Redesigning an antibody Fv against an archaeal RelE/ParE family toxin

The target is an archaeal RelE/ParE family toxin from a type II toxin-antitoxin system.

Target sequence: MWELKETEEFEVQFHRLSGDIQERFEEQFKQVQEDPYSIGKPLGYKWFRELKNGGIRVYYLIYDEQVLVLFVGTSDKKNQQTVINIIKHNLKMFKDFIEKGEKKL

Starting Fv, with heavy (H:) and light (L:) chains each numbered sequentially: VH: QVQLQQSGPELEKPGASVKISCKASGYTFTNANMNWVKQSHGKSLEWIGLINPDDGETSYNQKFRGKATLTVDKSSSTAYMDLLSLTSEDSAVYFCARLEDNDNFRDYWGSGTPVTVSS VL: DIELTQSPAIMSASPGEKVTMTCSASSSVIAVHWYQQKSGTSPKRWIYDTSKLASGVPGRFSGSGSGNSYSLTISSVEAEDDATYYCQQALEDPLTFGSGTKVEIK

The predicted pose of the binder on its target:
Amino acid sequence: MWELKETEEFEVQFHRLSGDIQERFEEQFKQVQEDPYSIGKPLGYKWFRELKNGGIRVYYLIYDEQVLVLFVGTSDKKNQQTVINIIKHNLKMFKDFIEKGEKKL
Amino acid sequence: QVQLQQSGPELEKPGASVKISCKASGYTFTNANMNWVKQSHGKSLEWIGLINPDDGETSYNQKFRGKATLTVDKSSSTAYMDLLSLTSEDSAVYFCARLEDNDNFRDYWGSGTPVTVSS
Amino acid sequence: DIELTQSPAIMSASPGEKVTMTCSASSSVIAVHWYQQKSGTSPKRWIYDTSKLASGVPGRFSGSGSGNSYSLTISSVEAEDDATYYCQQALEDPLTFGSGTKVEIK
């Protein structure tokens, strides 16, 4: 069973979504926790994926060595590329943080 | 078996348009993005863009905006690329490709569609 | 756009030789994928995430690197390795491919 973590930025963005959309994603998070590679569409890397509900996307990173998934952002259709670019800009930072086992991201 | 079957070679005049097809089989067409890649003779590969067959959403290399238009027909599991206002610089082999897969990160490519633009 | 420059552009090798080719990115990338293309055919992903072999790729192939410098090595080339090899980055749109390294087996 994979550990699920969230950035502060993701928590803020996710909780602004409608309750219906949050519930749909939460069902998918159960599937991610069982096998993060069985769901979510790869975004150029096998370990960087998106989930989609109602025009809203959720982005996550998979860390095999830690058996951990990090949720890093949300977007709508209009902001998709901007959010993907921001996440990609921070991939090294996320990896360094998770590999060092630091408590807070 | 995943297969991407592309339409045959095209010979066109400058200023014409061409529509290249890529028929997918062996998987659920809407589950993966379809990418398009250009390879000019003796040159490297250039990514043109992709289309999500589920909702028709596209992403383009800016170099090809206004040149290439990507569409899909879900009912026939076929992706299309229109090339507009052809010039000799458009002469190339064009591939469709499924570059990302939830299973094993396996890629699948069509055999390529040669396009020749003669003066 | 992130430019990927491969070196050498062309190389010759005899069966059994070790060959190494490089891929240099114009700015730092997280990882590269490598593709093999034989003459007259479509490309195939050969190595992904810098060092992971695609399914069915022989163990004589390896990849390494980080930042803006990556390499592909064939420990002992075989005749079937005669092909052009391309690196590819997926960090920034547009996705870009390297200039290619053509390996000719004598």

Every structure and outcome here comes from a prediction model, and no binding has been measured.

Round 1 applies H:N52W + L:D49Q + L:K52Y, and the result is far inferior by the score to the starting design, which serves as the baseline. In light CDR2, L:D49 hydrogen-bonds to target W47 and rests against it, while H:N52 and L:K52 only graze target K41 and D64, respectively. The variant cannot be placed reliably, and no single replacement can be blamed.

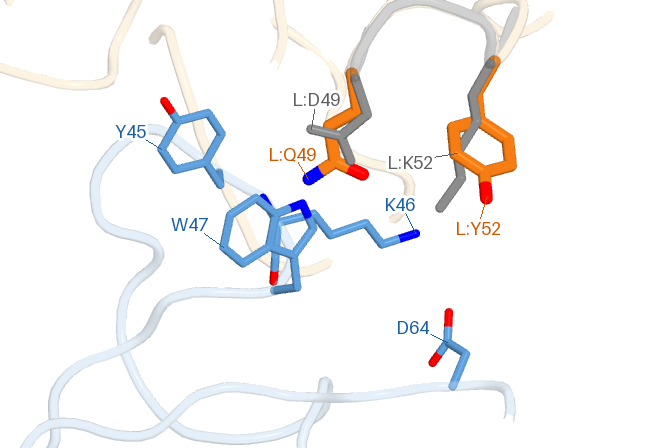
L:D49Q + L:K52Y overlaid on the earlier pose near target W47 and D64, with old side chains gray, new ones orange and target residues blue. Each close-up shows one of several predicted models, with close polar atoms joined by dashes; the description keeps to bonds found in a majority of the models.

Round 2 makes one replacement, L:H33M, which proves far inferior. This light CDR1 histidine hydrogen-bonds to the backbone of target G44. Methionine cannot donate such a bond, and the lack of a credible pose suggests that the histidine helps anchor the complex.

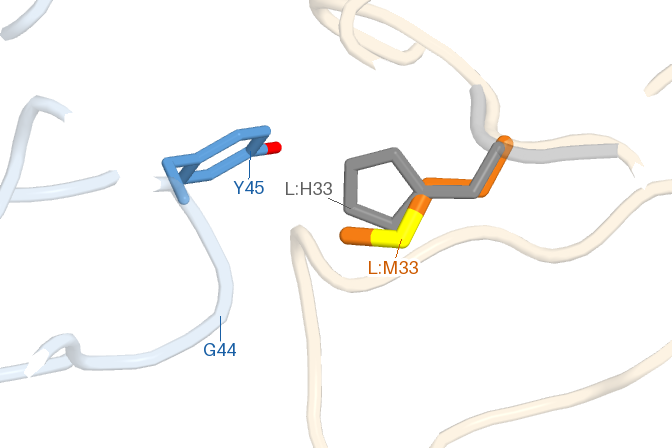
L:H33M beside target G44 and Y45.

In round 3, H:E100F + L:D49F + L:D93R is also far inferior by the score. H:E100, in heavy CDR3, lies against target P42 and L43 and bonds to the G44 backbone, whereas L:D93 hardly reaches target Q81. No dependable pose emerges, perhaps because the phenylalanines remove the polar contacts to target G44 and W47 together.

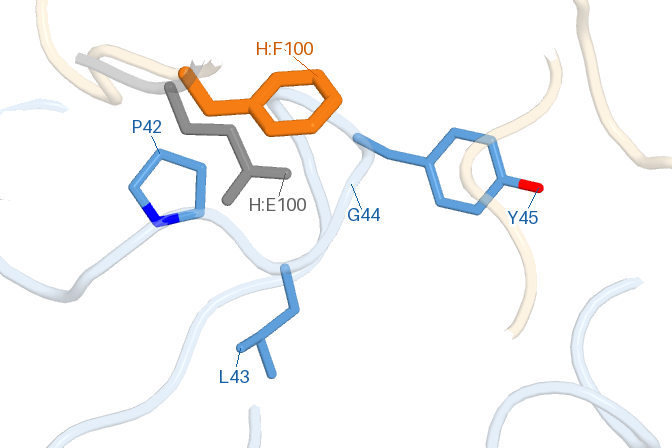
H:E100F overlaid on the earlier pose beside target P42, L43, G44 and Y45.

Round 4 tests H:N102L + H:F105Y in heavy CDR3 and yields a greatly inferior design. In the baseline, H:N102 hydrogen-bonds to target R49, and H:F105 nestles against target P42, Y45 and K46. Leucine has no polar group to offer the arginine, a possible cause, but the variant's placement is too uncertain to show this.

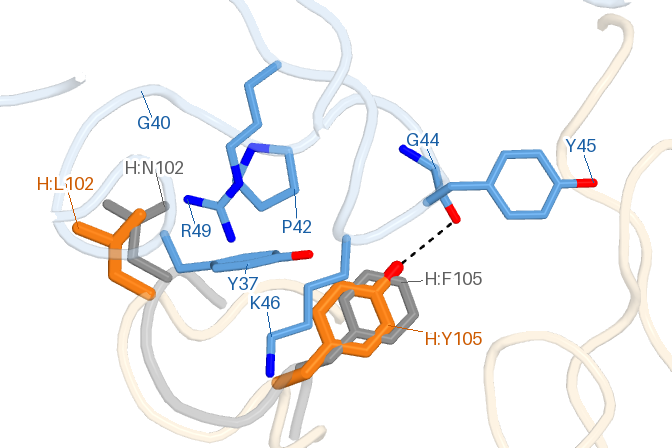
H:N102L + H:F105Y near target P42, Y45, K46 and R49.

Round 5, L:L91I in light CDR3, is inferior by the score. The leucine's backbone bonds to target Y45 and K88. Isoleucine still touches target K88 but loses that bond to it, possibly because branching near the backbone shifts the loop. New contacts from L:A31 and L:H33 to target Y45 do not compensate.

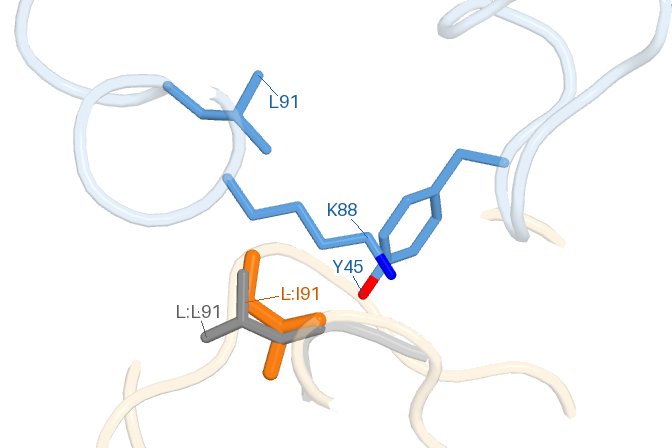
L:L91I with target Y45, K88 and L91.

Round 6 tries H:N52F, and the score marks it far inferior. The asparagine, in heavy CDR2, only brushes target K41, yet replacing it leaves no convincing pose. Together with the tryptophan in round 1, this suggests that a bulky aromatic group fits poorly beside this charged surface.

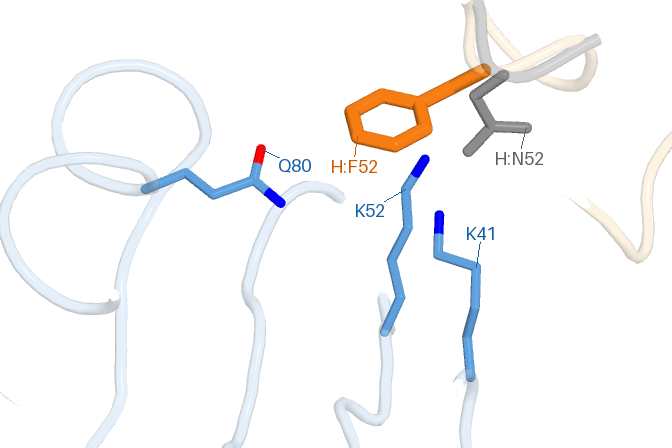
H:N52F overlaid on the earlier pose near target K41, K52 and Q80.

Round 7 takes H:F105Y alone, which is inferior to the baseline. Tyrosine keeps the packing against target P42, Y45 and K46 and even adds a hydrogen bond to the G44 backbone, so the contacts do not explain the loss. The larger drop in round 4 implies that H:N102L does further harm in that pair.

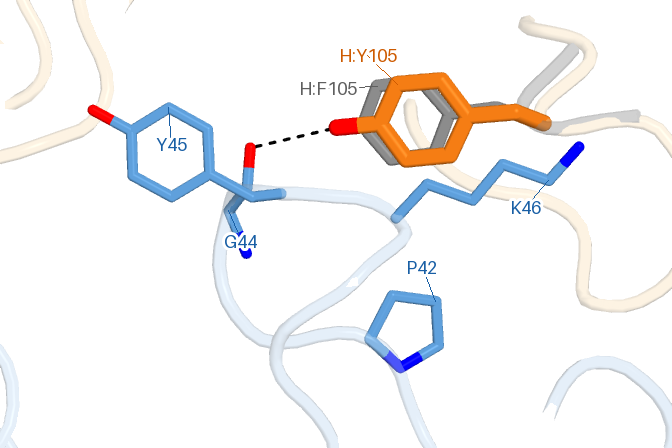
H:F105Y among target P42, G44, Y45 and K46.

With H:E57H, round 8 is about level by the score, and the baseline stays. The heavy CDR2 glutamate leans on target K77; histidine finds no lasting partner, while H:F105 gains contact with target G44. In this pose, the glutamate appears dispensable.

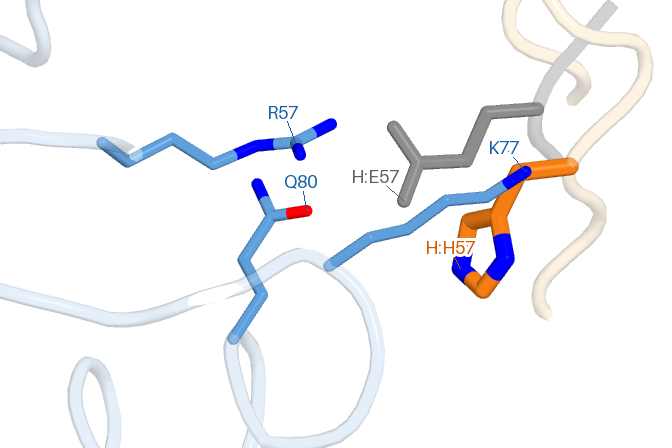
H:E57H near target R57, K77 and Q80.

Round 9 combines H:D55Y + L:A90S, roughly ties the baseline and is not kept. H:Y55 trades a salt bridge with target K52 for packing against K77, and L:S90 adds a bond to the target G44 backbone. Heavy CDR2 gains polar contacts with target R57, Q80 and Q81, but H:N102 loses target R49 and L:L91 stops packing against target K88. The gains and losses may cancel.

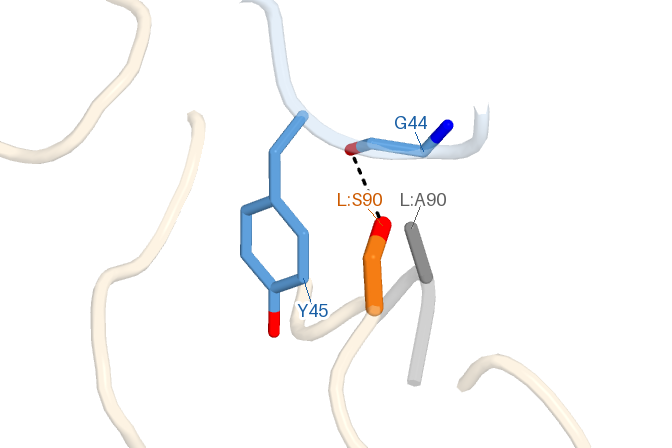
L:A90S beside target G44 and Y45.

Round 10 introduces H:D55T + H:S59T + L:Y48F, an inferior combination by the score. H:T55 gives up the salt bridge to target K52, and the bond from H:N102 to target R49 disappears. Heavy position 59 has no stable contact either way, and the framework ring at light position 48 stays against target K46. The lost polar contacts are a plausible cause.

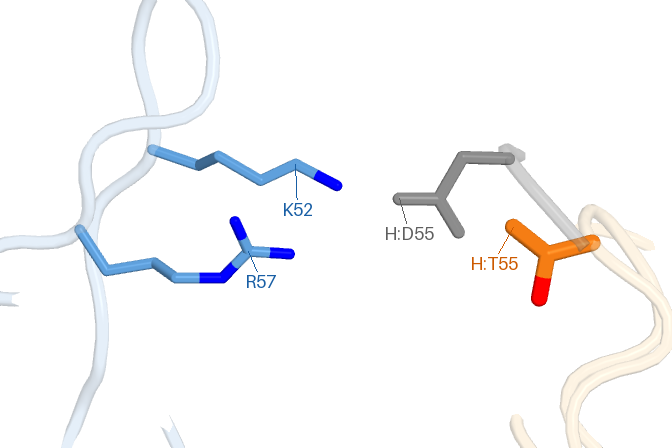
H:D55T near target K52 and R57.

In round 11, H:N52E + L:L91P + L:E92D is superior by the score and becomes the baseline. Where asparagine made only glancing contact, H:E52 forms salt bridges with target K41, K52 and R57, although it lies near the like-charged target E50. H:D54 and H:E57 gain bridges to target K41 and K52, respectively. In light CDR3, L:P91 gives up leucine's backbone bonds to target Y45 and K88 and settles against I84, while L:D92 pairs with target K88, where the longer glutamate had no steady partner. Better charge matching probably outweighs the lost bonds, but the credit belongs to the three replacements jointly.

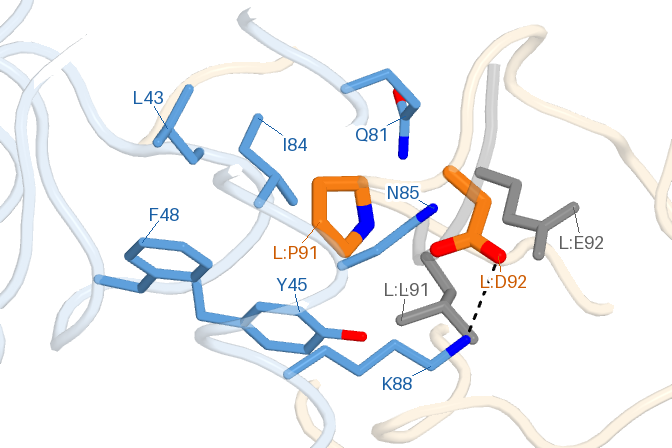
L:L91P + L:E92D near target Y45, I84 and K88, with the old binder overlaid on the new pose.

Round 12 makes H:E57W + H:S59G + L:D49K and is far inferior to this new baseline. By now H:E57 bridges target K52 and R57, H:S59 bonds to target K77, and L:D49 still bonds to target W47. The replacements remove or reverse the chemistry behind each contact, which may be why no reliable pose remains.

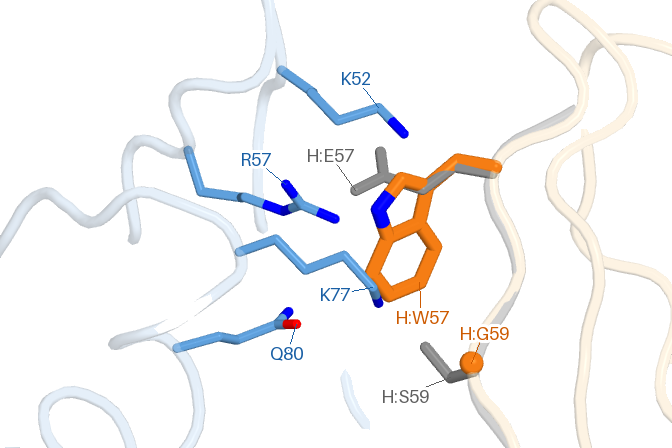
H:E57W + H:S59G overlaid on the earlier pose near target K52, R57 and K77.

Round 13 tests L:S28D in light CDR1; it is superior and is carried forward. The serine's backbone bonds to target K88, whereas the aspartate only skims that lysine, and H:F105 gains packing against target P42. Extra negative charge near the lysine may help, but the contacts offer no clear explanation.

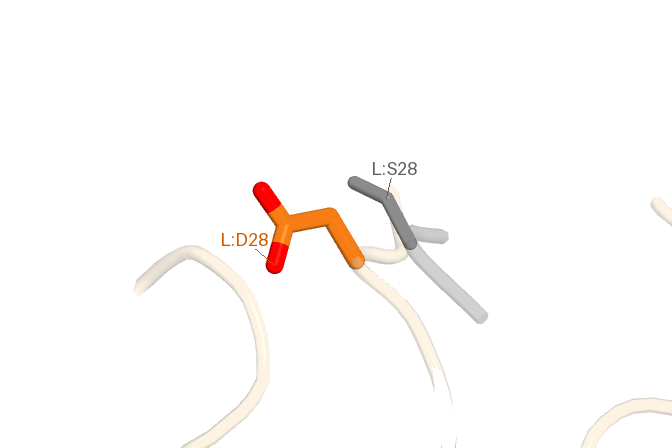
L:S28D, with no target residue close enough to be drawn.

Round 14, H:T30V + L:D93Y, is superior by the score, and both replacements join the baseline. Heavy position 30 remains at the fringe of target K41. L:Y93 keeps the packing against target Q81 and adds a backbone hydrogen bond to it, while L:D92 loses packing against target K88 but retains its salt bridge. Tyrosine may seat the loop better on this helix, though neither replacement is tested alone.

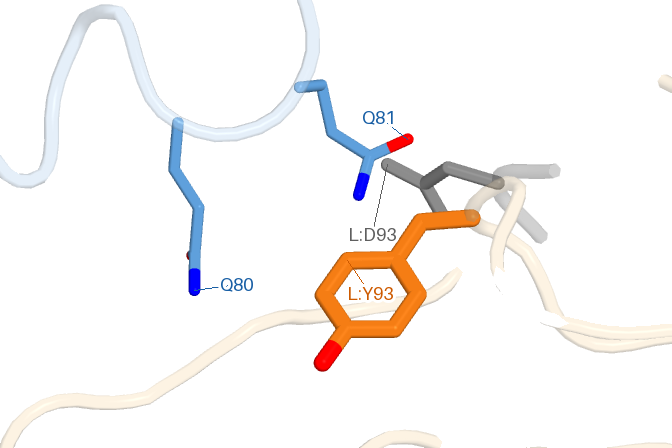
L:D93Y beside target Q80 and Q81.

Round 15 applies H:E57R + L:D28L + L:A31V, with a far inferior result. In the current baseline, H:E57 pairs with target K52 and R57, L:D28 shows a backbone bond to target K88, and L:A31 both bonds to and rests on target Y45. Arginine probably repels the basic patch, and valine may crowd the tyrosine, but there is no trustworthy pose to confirm either idea.

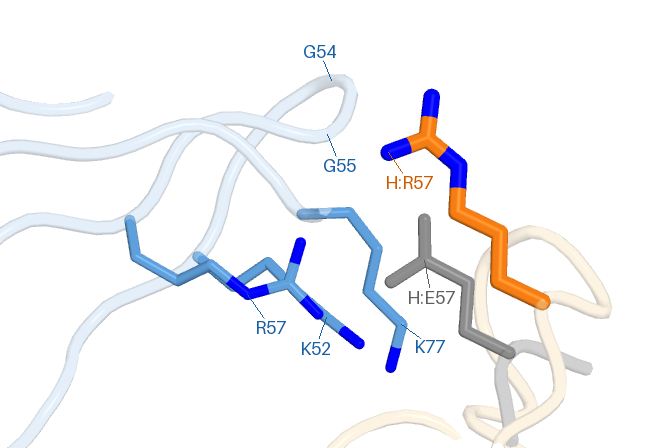
H:E57R near target K52, R57 and K77.

In round 16, H:E52D + H:D101Y + L:I30V is far inferior by the score. H:E52 bridges target K52, R57 and K77 in the baseline, while the shorter aspartate pairs with K41 and K52. H:Y101 stays peripheral, and L:V30 keeps isoleucine's partners, target Y45, W47, K88 and L91. H:D54 loses its bridge to target K52, and L:D28 its bond to target K88. Reduced reach into the basic patch may contribute, although the replacements cannot be separated.

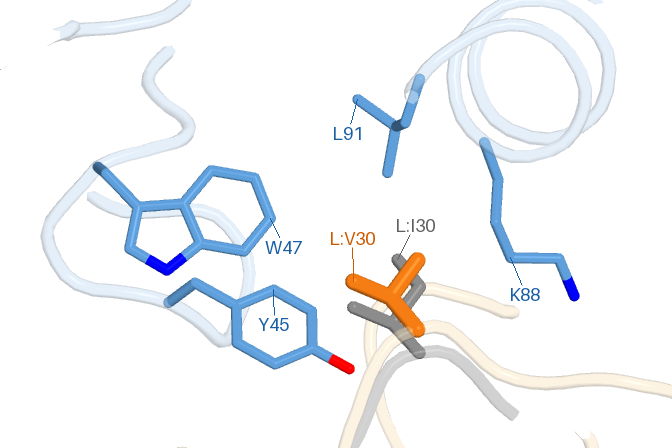
L:I30V among target Y45, W47, K88 and L91.

Round 17 pairs H:E57P + L:D92W, and this variant is far inferior too. The replaced acids bridge target K52 and R57 from the heavy chain and target K88 from the light chain. Losing both, perhaps with added strain from proline, could explain why no convincing complex is predicted.

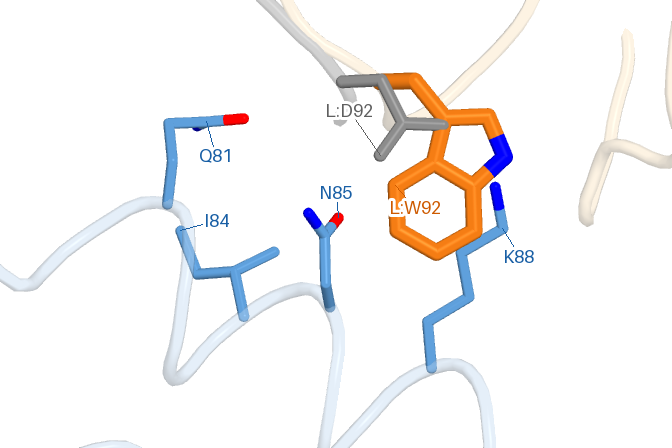
L:D92W overlaid on the earlier pose near target Q81, I84, N85 and K88.

The best design is that of round 14, carrying H:T30V + H:N52E + L:S28D + L:L91P + L:E92D + L:D93Y. It is far superior to the start by the score, and its interface is predicted with confidence.

Final sequence: VH: QVQLQQSGPELEKPGASVKISCKASGYTFVNANMNWVKQSHGKSLEWIGLIEPDDGETSYNQKFRGKATLTVDKSSSTAYMDLLSLTSEDSAVYFCARLEDNDNFRDYWGSGTPVTVSS VL: DIELTQSPAIMSASPGEKVTMTCSASSDVIAVHWYQQKSGTSPKRWIYDTSKLASGVPGRFSGSGSGNSYSLTISSVEAEDDATYYCQQAPDYPLTFGSGTKVEIK

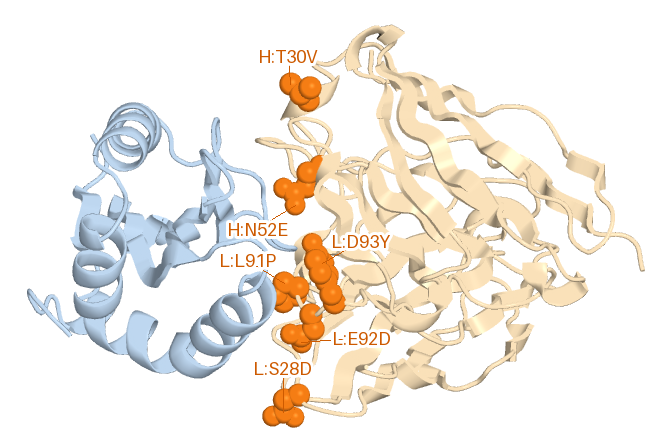
The final complex, with the target pale blue, the binder pale orange and side chains that differ from the start as orange spheres.

Against this target, the predictions favor an acidic heavy CDR2, with H:E52, H:D54, H:D55 and H:E57 facing the basic patch of target K52, R57 and K77. Along the target stretch from P42 to R49, they favor hydrogen-bonding residues at H:E100, H:N102, L:H33 and L:D49, with nonpolar packing from H:F105, L:I30 and the small L:A31. At the target helix, they favor L:P91 against I84, L:Y93 against Q81, and the acids L:D92 and L:D28 near K88.

Single replacements argue against phenylalanine at heavy position 52, tyrosine at heavy position 105, methionine at light position 33 and isoleucine at light position 91. Combined replacements suggest, less directly, avoiding a shorter acid at H:E52 and any loss or reversal of charge at H:E100, L:D49 or, once their salt bridges form, H:E57 and L:D92.